The target was a MoaD/ThiS family protein from Nocardia, a member of a group of small sulfur carriers. Its binding site was a largely hydrophobic stretch of β-sheet bordered by loops and short helices.

Target sequence: MTTVTFTVPPSWNTETPMTELSCEATTVGEALTWFCDRYPVLQKRFMTDDRRIAAWALVCLNHIDVRTLHGLDTPITHPGSEIQLLAALMGG

Starting design, a helical minibinder of 73 residues: SSEIKNKLWKMAEKIMELFPELEKDPKYLEEFEKALKEFEEMLKKNPGLPLFRVFYRHIRKLYKEWLEALANQ

A model of the two together, with the target as the first chain:
Amino acid sequence: MTTVTFTVPPSWNTETPMTELSCEATTVGEALTWFCDRYPVLQKRFMTDDRRIAAWALVCLNHIDVRTLHGLDTPITHPGSEIQLLAALMGG
Amino acid sequence: SSEIKNKLWKMAEKIMELFPELEKDPKYLEEFEKALKEFEEMLKKNPGLPLFRVFYRHIRKLYKEWLEALANQ
């Protein structure tokens, strides 16, 4: 089993309380699907409606931009992997 | 160090809020460039922050692409 933990902008917690930031996944895409299902209000900050990573956002696996890897198909193979999300603060 | 990370998070969020506004109204350009410059200075002073360096590289690439698109209009 591969547990992955999300690191998100701290300001997101003040808008939406975030009590779960870890999931089990085999790819970045699976992890992001879990994240968007758990916190649907945050999806549009970093993903489009057709589930592509928005151009202005950054999704990293262990500090590597997934766009330089396999995007959403990037495998999560190491225990204790971290996905970092950087996207704009929610508007209002 | 925690204080520095918190500042960089807020600066990164500001940069990401400003960038879409450039595509709508270029009067935000001065504010955006100032934010980028301040972010870069923080990175120079604080080595060992790989997430924020990756972010800066990503935003600089987007900004360069945006400038090239304007030049082709």

All structures were computed, and the outcomes describe the quality of a predicted interface, with no experiment behind them.

In the binder's first helix, W9 lay against target V8, P9, P10 and L86, E13 hydrogen-bonded to target S11, and M16 covered target L86, A87 and A88. In its third helix, P50 met target H63, L51 met Q84 and L86, V54 met L58, and F55 spanned L58 and L86. Binder H58 hydrogen-bonded to the target backbone at A55 and A57 while touching L58 and R67, and binder L62 rested on target W56. Every mutation was made in the binder, on the current lead, which was initially this design.

The F55Y mutant was expected to be a weaker binder than the starting design and was dropped. Tyrosine touched target L58 and L86 just as phenylalanine had, and binder M16 gained a contact with target W56, so the contacts did not explain the decline. A hydroxyl may have been costly to bury between leucines that offered it no polar partner.

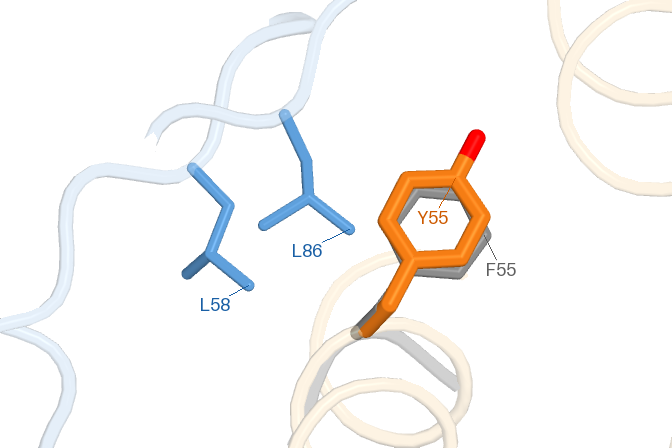
F55Y beside target L58 and L86, with the old side chain in gray, the new one in orange and target residues in blue. Here and below, any dashes link polar atoms that lie close in one sampled model; only those that persist from model to model count as bonds in the text.

With W9M, the prediction was for a much weaker binder. Tryptophan had covered target V8, P9, P10 and L86, whereas the methionine mutant could not be placed reliably on the target. Prolines pack well against aromatic faces, which a thin, flexible side chain probably could not replace.

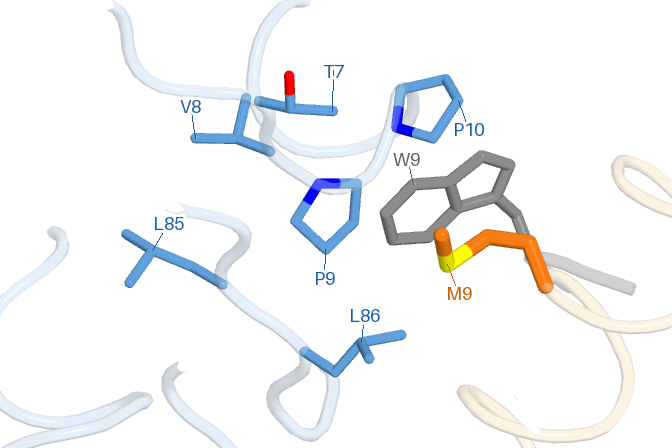
W9M near target V8, P9, P10 and L86.

W9G+M16D was also expected to bind far more weakly, and no dependable binding mode emerged. Glycine removed the ring facing target P9 and P10, while aspartate put a charge where methionine had met nonpolar target L86, A87 and A88. Either change could have been damaging.

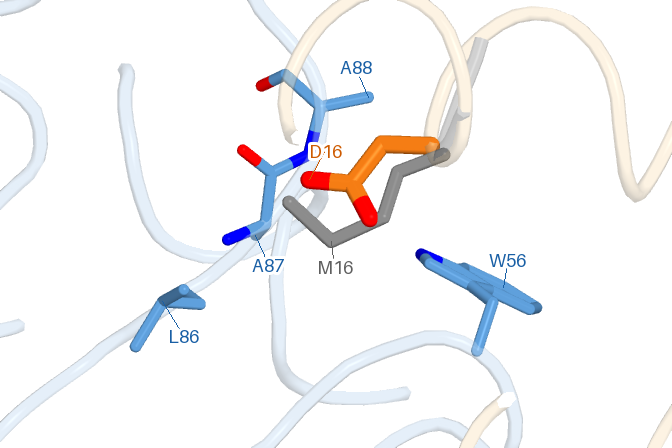
M16D, overlaid on the earlier design's pose, with target W56, L86, A87 and A88.

Combining E13K+L51R gave a much weaker predicted binder, whose position on the target was uncertain. Binder E13 had hydrogen-bonded to target S11, and L51 had lain against target Q84 and L86. Lysine cannot accept a hydrogen bond as glutamate does, and arginine would bring charge to a mostly nonpolar contact, but their effects could not be separated.

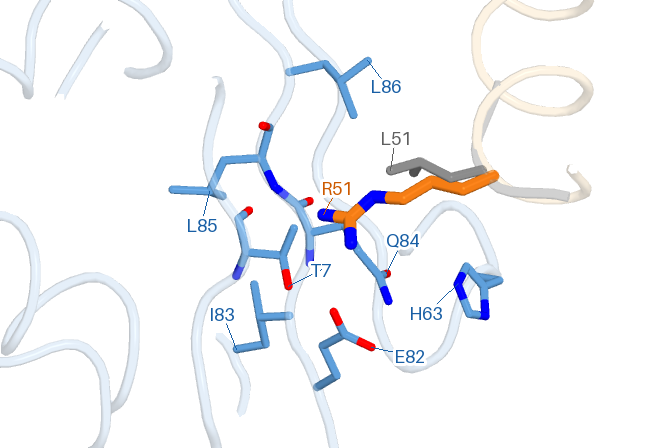
L51R, superimposed on the earlier design's pose, near target H63, Q84 and L86.

V54P was expected to weaken binding. Valine had sat against target L58, and with proline the complex was no longer well defined. Proline lacks the backbone NH that helical hydrogen bonding needs, so it may have distorted the third helix where it crossed the site.

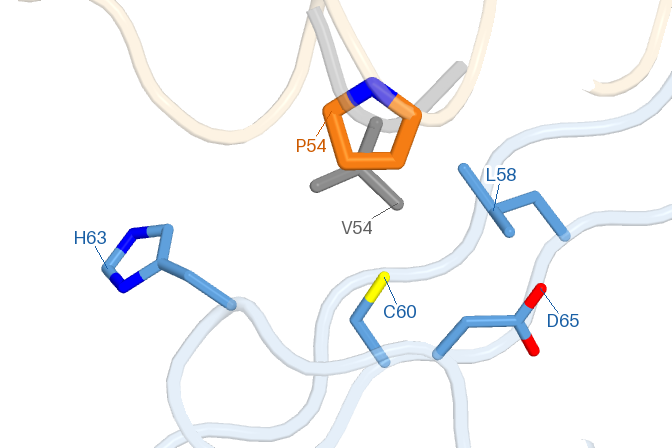
V54P among target L58, C60, H63 and D65.

W9Y+M16L was expected to be a stronger binder and became the current lead. Tyrosine kept target P9, P10 and L86 but gave up V8. Leucine kept target A87 and A88 and exchanged L86 for W56, while binder V54 gained a contact with target D65. The pair preserved a ring against the prolines and brought a helix-friendly hydrophobic residue to the target's tryptophan, though neither mutation could be credited alone.

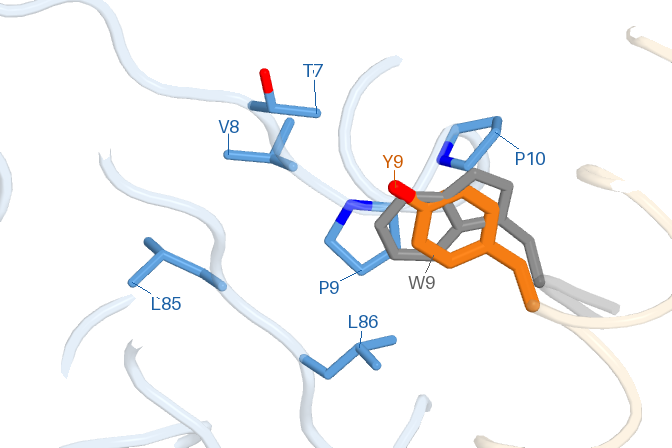
W9Y alongside target V8, P9, P10 and L86.

Against this new lead, Y9W+E13F was predicted to be a far weaker binder. Tryptophan regained target V8. Phenylalanine touched target P9, S11 and L89 but could not reproduce glutamate's hydrogen bond to S11, and binder V54 lost target C60 and D65. The missing hydrogen bond was a plausible cause, although the return to tryptophan may also have contributed.

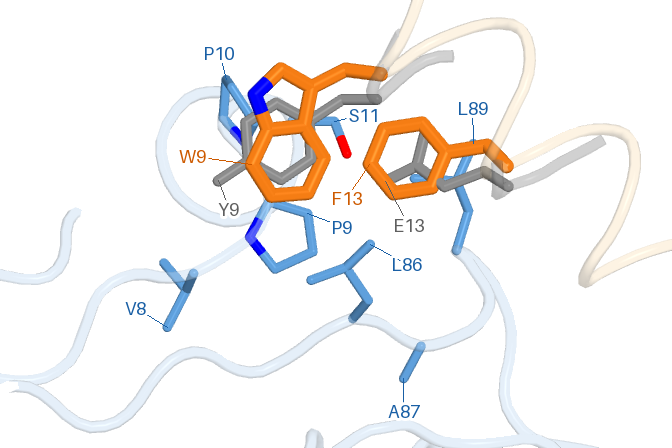
Y9W+E13F with target V8, P9, P10, S11, L86 and L89.

F19Y left expected binding essentially unchanged and was not kept. Phenylalanine, in the first helix, had touched target W56, whereas tyrosine made no consistent contact with the target. That particular contact therefore seemed to contribute little.

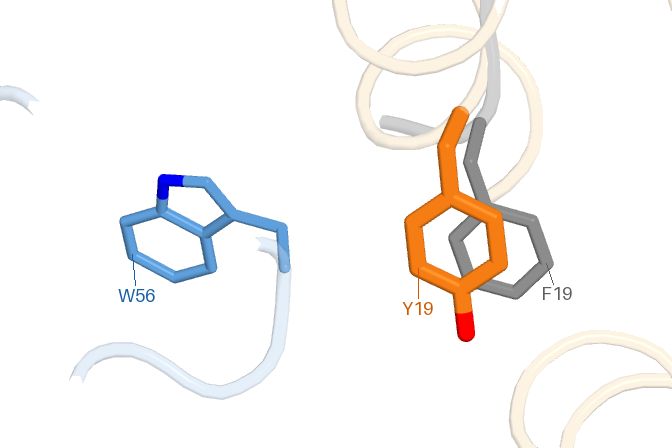
F19Y next to target W56.

The E17D mutant was expected to bind about as well as the current lead, which stayed in place. Glutamate had only grazed target A88, L89 and M90. The shorter aspartate hydrogen-bonded to the backbone of target L89 and M90 and rested against M90. Bonds to this probably mobile tail may have repaid little more than the cost of displacing water and ordering it.

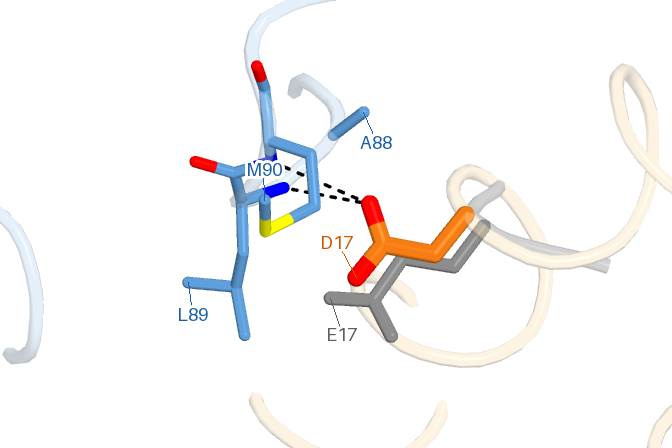
E17D beside target A88, L89 and M90.

For Y9L+L62E, a much weaker binder was expected, and the mutant found no convincing placement. Leucine removed the aromatic ring from target P9, P10 and L86. Glutamate introduced a charge where binder L62 had lightly brushed target A55 and W56. The result fitted a preference for a ring at position 9 without isolating it.

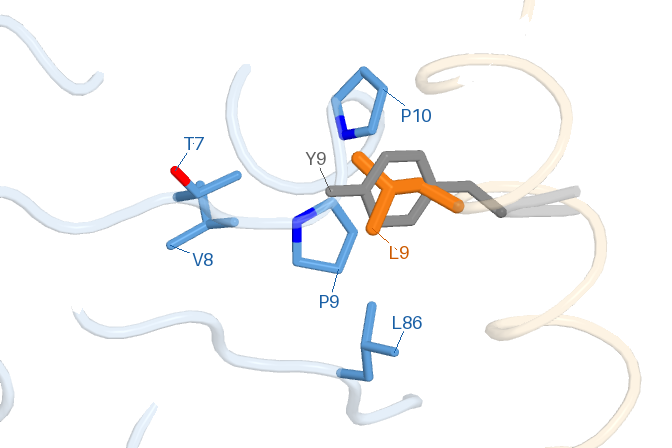
Y9L near target P9, P10 and L86.

F52L sharply weakened predicted binding. Phenylalanine, in the third helix, had pressed against target L86, which leucine scarcely reached. Neighbouring binder L51 also lost target L86 and picked up C60. A seemingly conservative swap thus appeared to uncover a central target leucine, suggesting that size and reach mattered here as well as hydrophobicity.

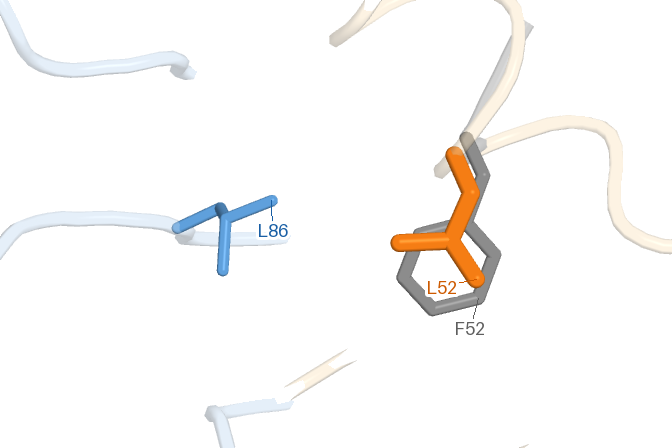
F52L and target L86.

A weaker binder was expected from I59F. Isoleucine had only skimmed target W56, and phenylalanine made fuller contact with it. However, binder H58 lost its hydrogen bonds to the backbone of target A55 and A57, and binder F52 lost target L86. The larger ring may have nudged the third helix away from more valuable interactions.

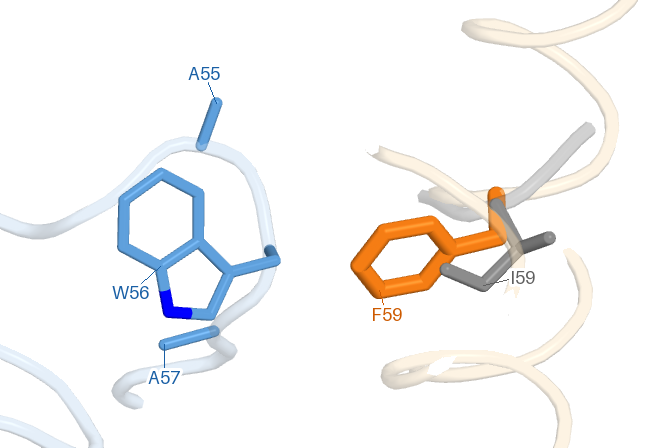
I59F beside target A55, W56 and A57.

Y63G was predicted to bind much more weakly. The tyrosine had made no lasting contact with the target, yet without it the binder had no reliable docked position. Interface contacts did not explain this. Replacing a large side chain with flexible glycine could have destabilised the third helix or its packing within the binder.

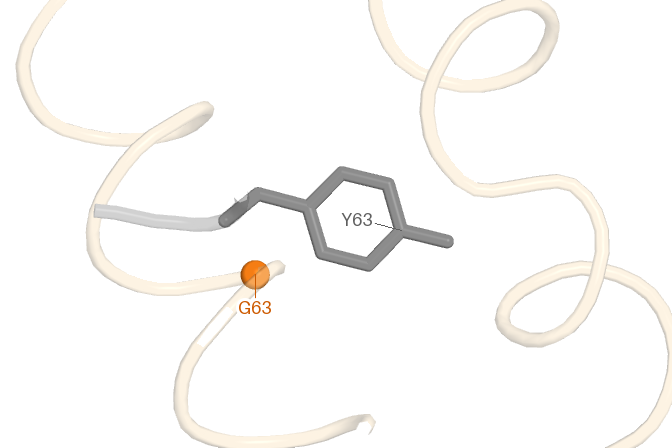
Y63G, with no target residue close enough to be drawn.

The E23F mutant was expected to be a far weaker binder. Glutamate had been at the fringe of the interface, just reaching target W56, and the mutant's binding mode was unresolved. So marginal a contact did not account for the loss. A bulky ring may have disturbed the end of the first helix.

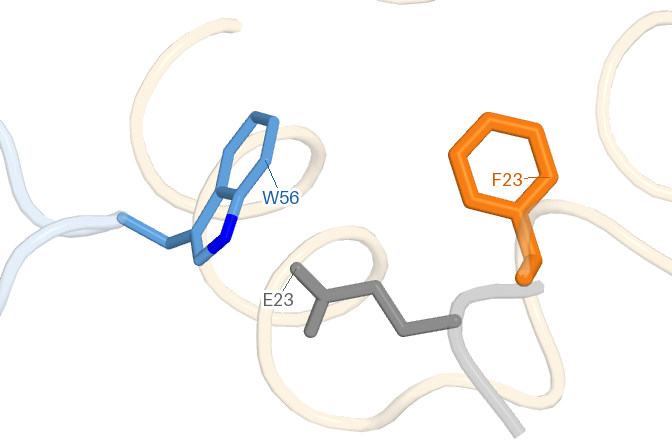
E23F, laid over the earlier design's pose, near target W56.

P20L was expected to be a much stronger binder and was carried forward as the current lead. Proline had not engaged the target consistently, whereas leucine lay against target W56. Binder E13 gained target P9, and binder H58 exchanged its backbone hydrogen bond to target A55 for one to W56 while losing contact with target R67. Leucine probably helped by covering the tryptophan, and removing proline may also have made the first helix more regular.

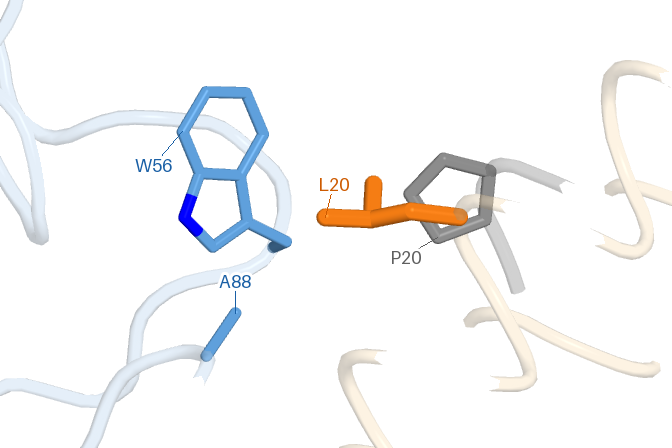
P20L with target W56 and A88.

On that background, L16M+H58W gave a much weaker predicted binder. Methionine left target W56 for L86 while keeping A87 and A88. The new tryptophan touched target W56, A57 and L58 but lacked histidine's hydrogen bonds to the backbone of W56 and A57. Binder A12 also lost target L86, and binder E13 lost target P9. Trading hydrogen bonds for bulk was a likely cost, but the methionine could have shared the responsibility.

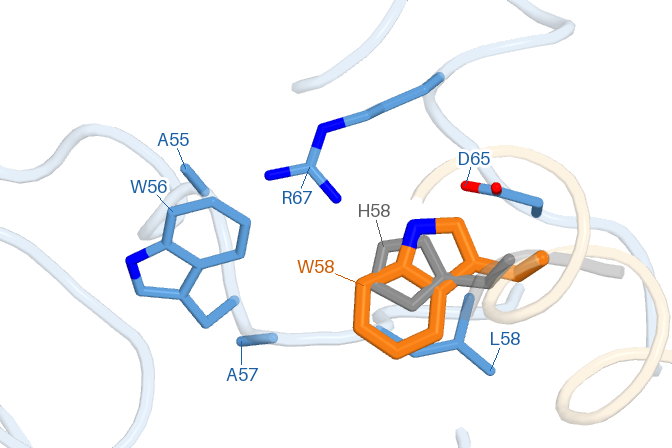
H58W among target A55, W56, A57, L58 and R67.

With Y9M, binding was expected to be weaker, so tyrosine stayed. Methionine reached the same target residues, P9, P10 and L86, while contact with target C60 passed from binder V54 to L51. Unlike the earlier W9M mutant, this one kept a defined placement. Both results suggested that a flat ring suited the target's prolines better than a flexible chain.

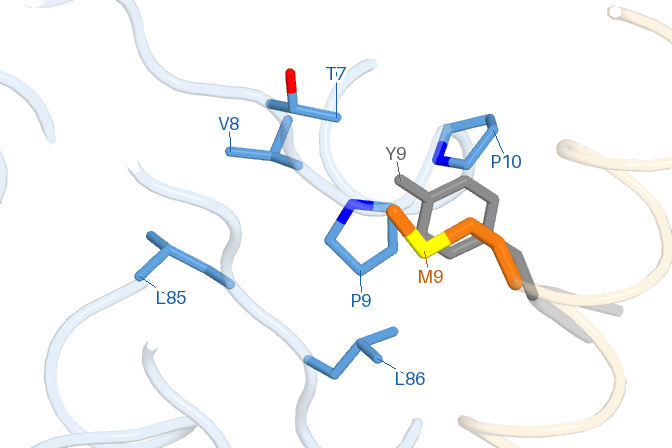
Y9M near target P9, P10 and L86.

The best design overall carried W9Y+M16L+P20L. It was expected to be a much stronger binder than the starting design, and its interface was predicted with confidence.

Final sequence: SSEIKNKLYKMAEKILELFLELEKDPKYLEEFEKALKEFEEMLKKNPGLPLFRVFYRHIRKLYKEWLEALANQ

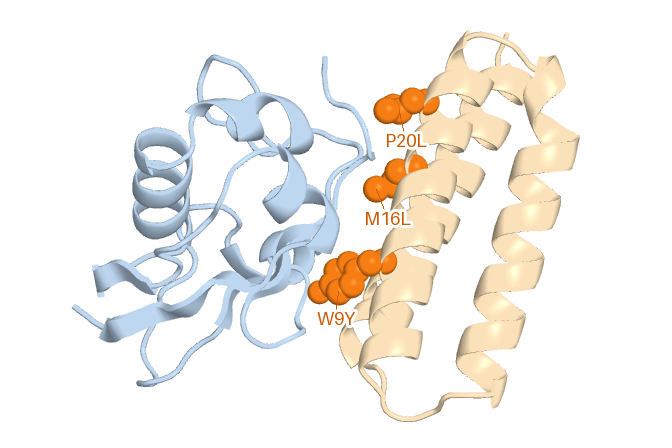
The whole final complex, with the target in pale blue, the binder in pale orange and the side chains changed by W9Y+M16L+P20L as orange spheres.

The predictions favored a binder that covered target L58 and L86 with hydrophobic side chains and extended to the P9 and P10 pair on one side and W56 on the other. On the binder's first helix, that meant an aromatic residue at position 9, tyrosine in the best design, with A12 lying against target L86. Leucines at binder positions 16 and 20 met target W56, with the clearest evidence for position 20. On the third helix, L51, V54 and F55 covered the target's sheet, flanked by P50 and L62, and phenylalanine was preferred to leucine at 52 and to tyrosine at 55. Binder E13 and H58 supplied hydrogen bonds to target S11 and to the backbone of target W56 and A57. Both looked worth keeping, although each was changed only alongside another mutation.

The predictions disfavored losing the ring at binder position 9, putting proline at 54 or glycine at 63, and introducing phenylalanine at 23 or 59. Mutants that put a charge at hydrophobic positions 16, 51 or 62 also fared badly, always in combination with a second change. Extra contacts alone were a poor guide: hydrogen bonds to the target's tail brought no expected gain, and closer packing on target W56 accompanied improvement only when binder H58 stayed bonded to the target backbone.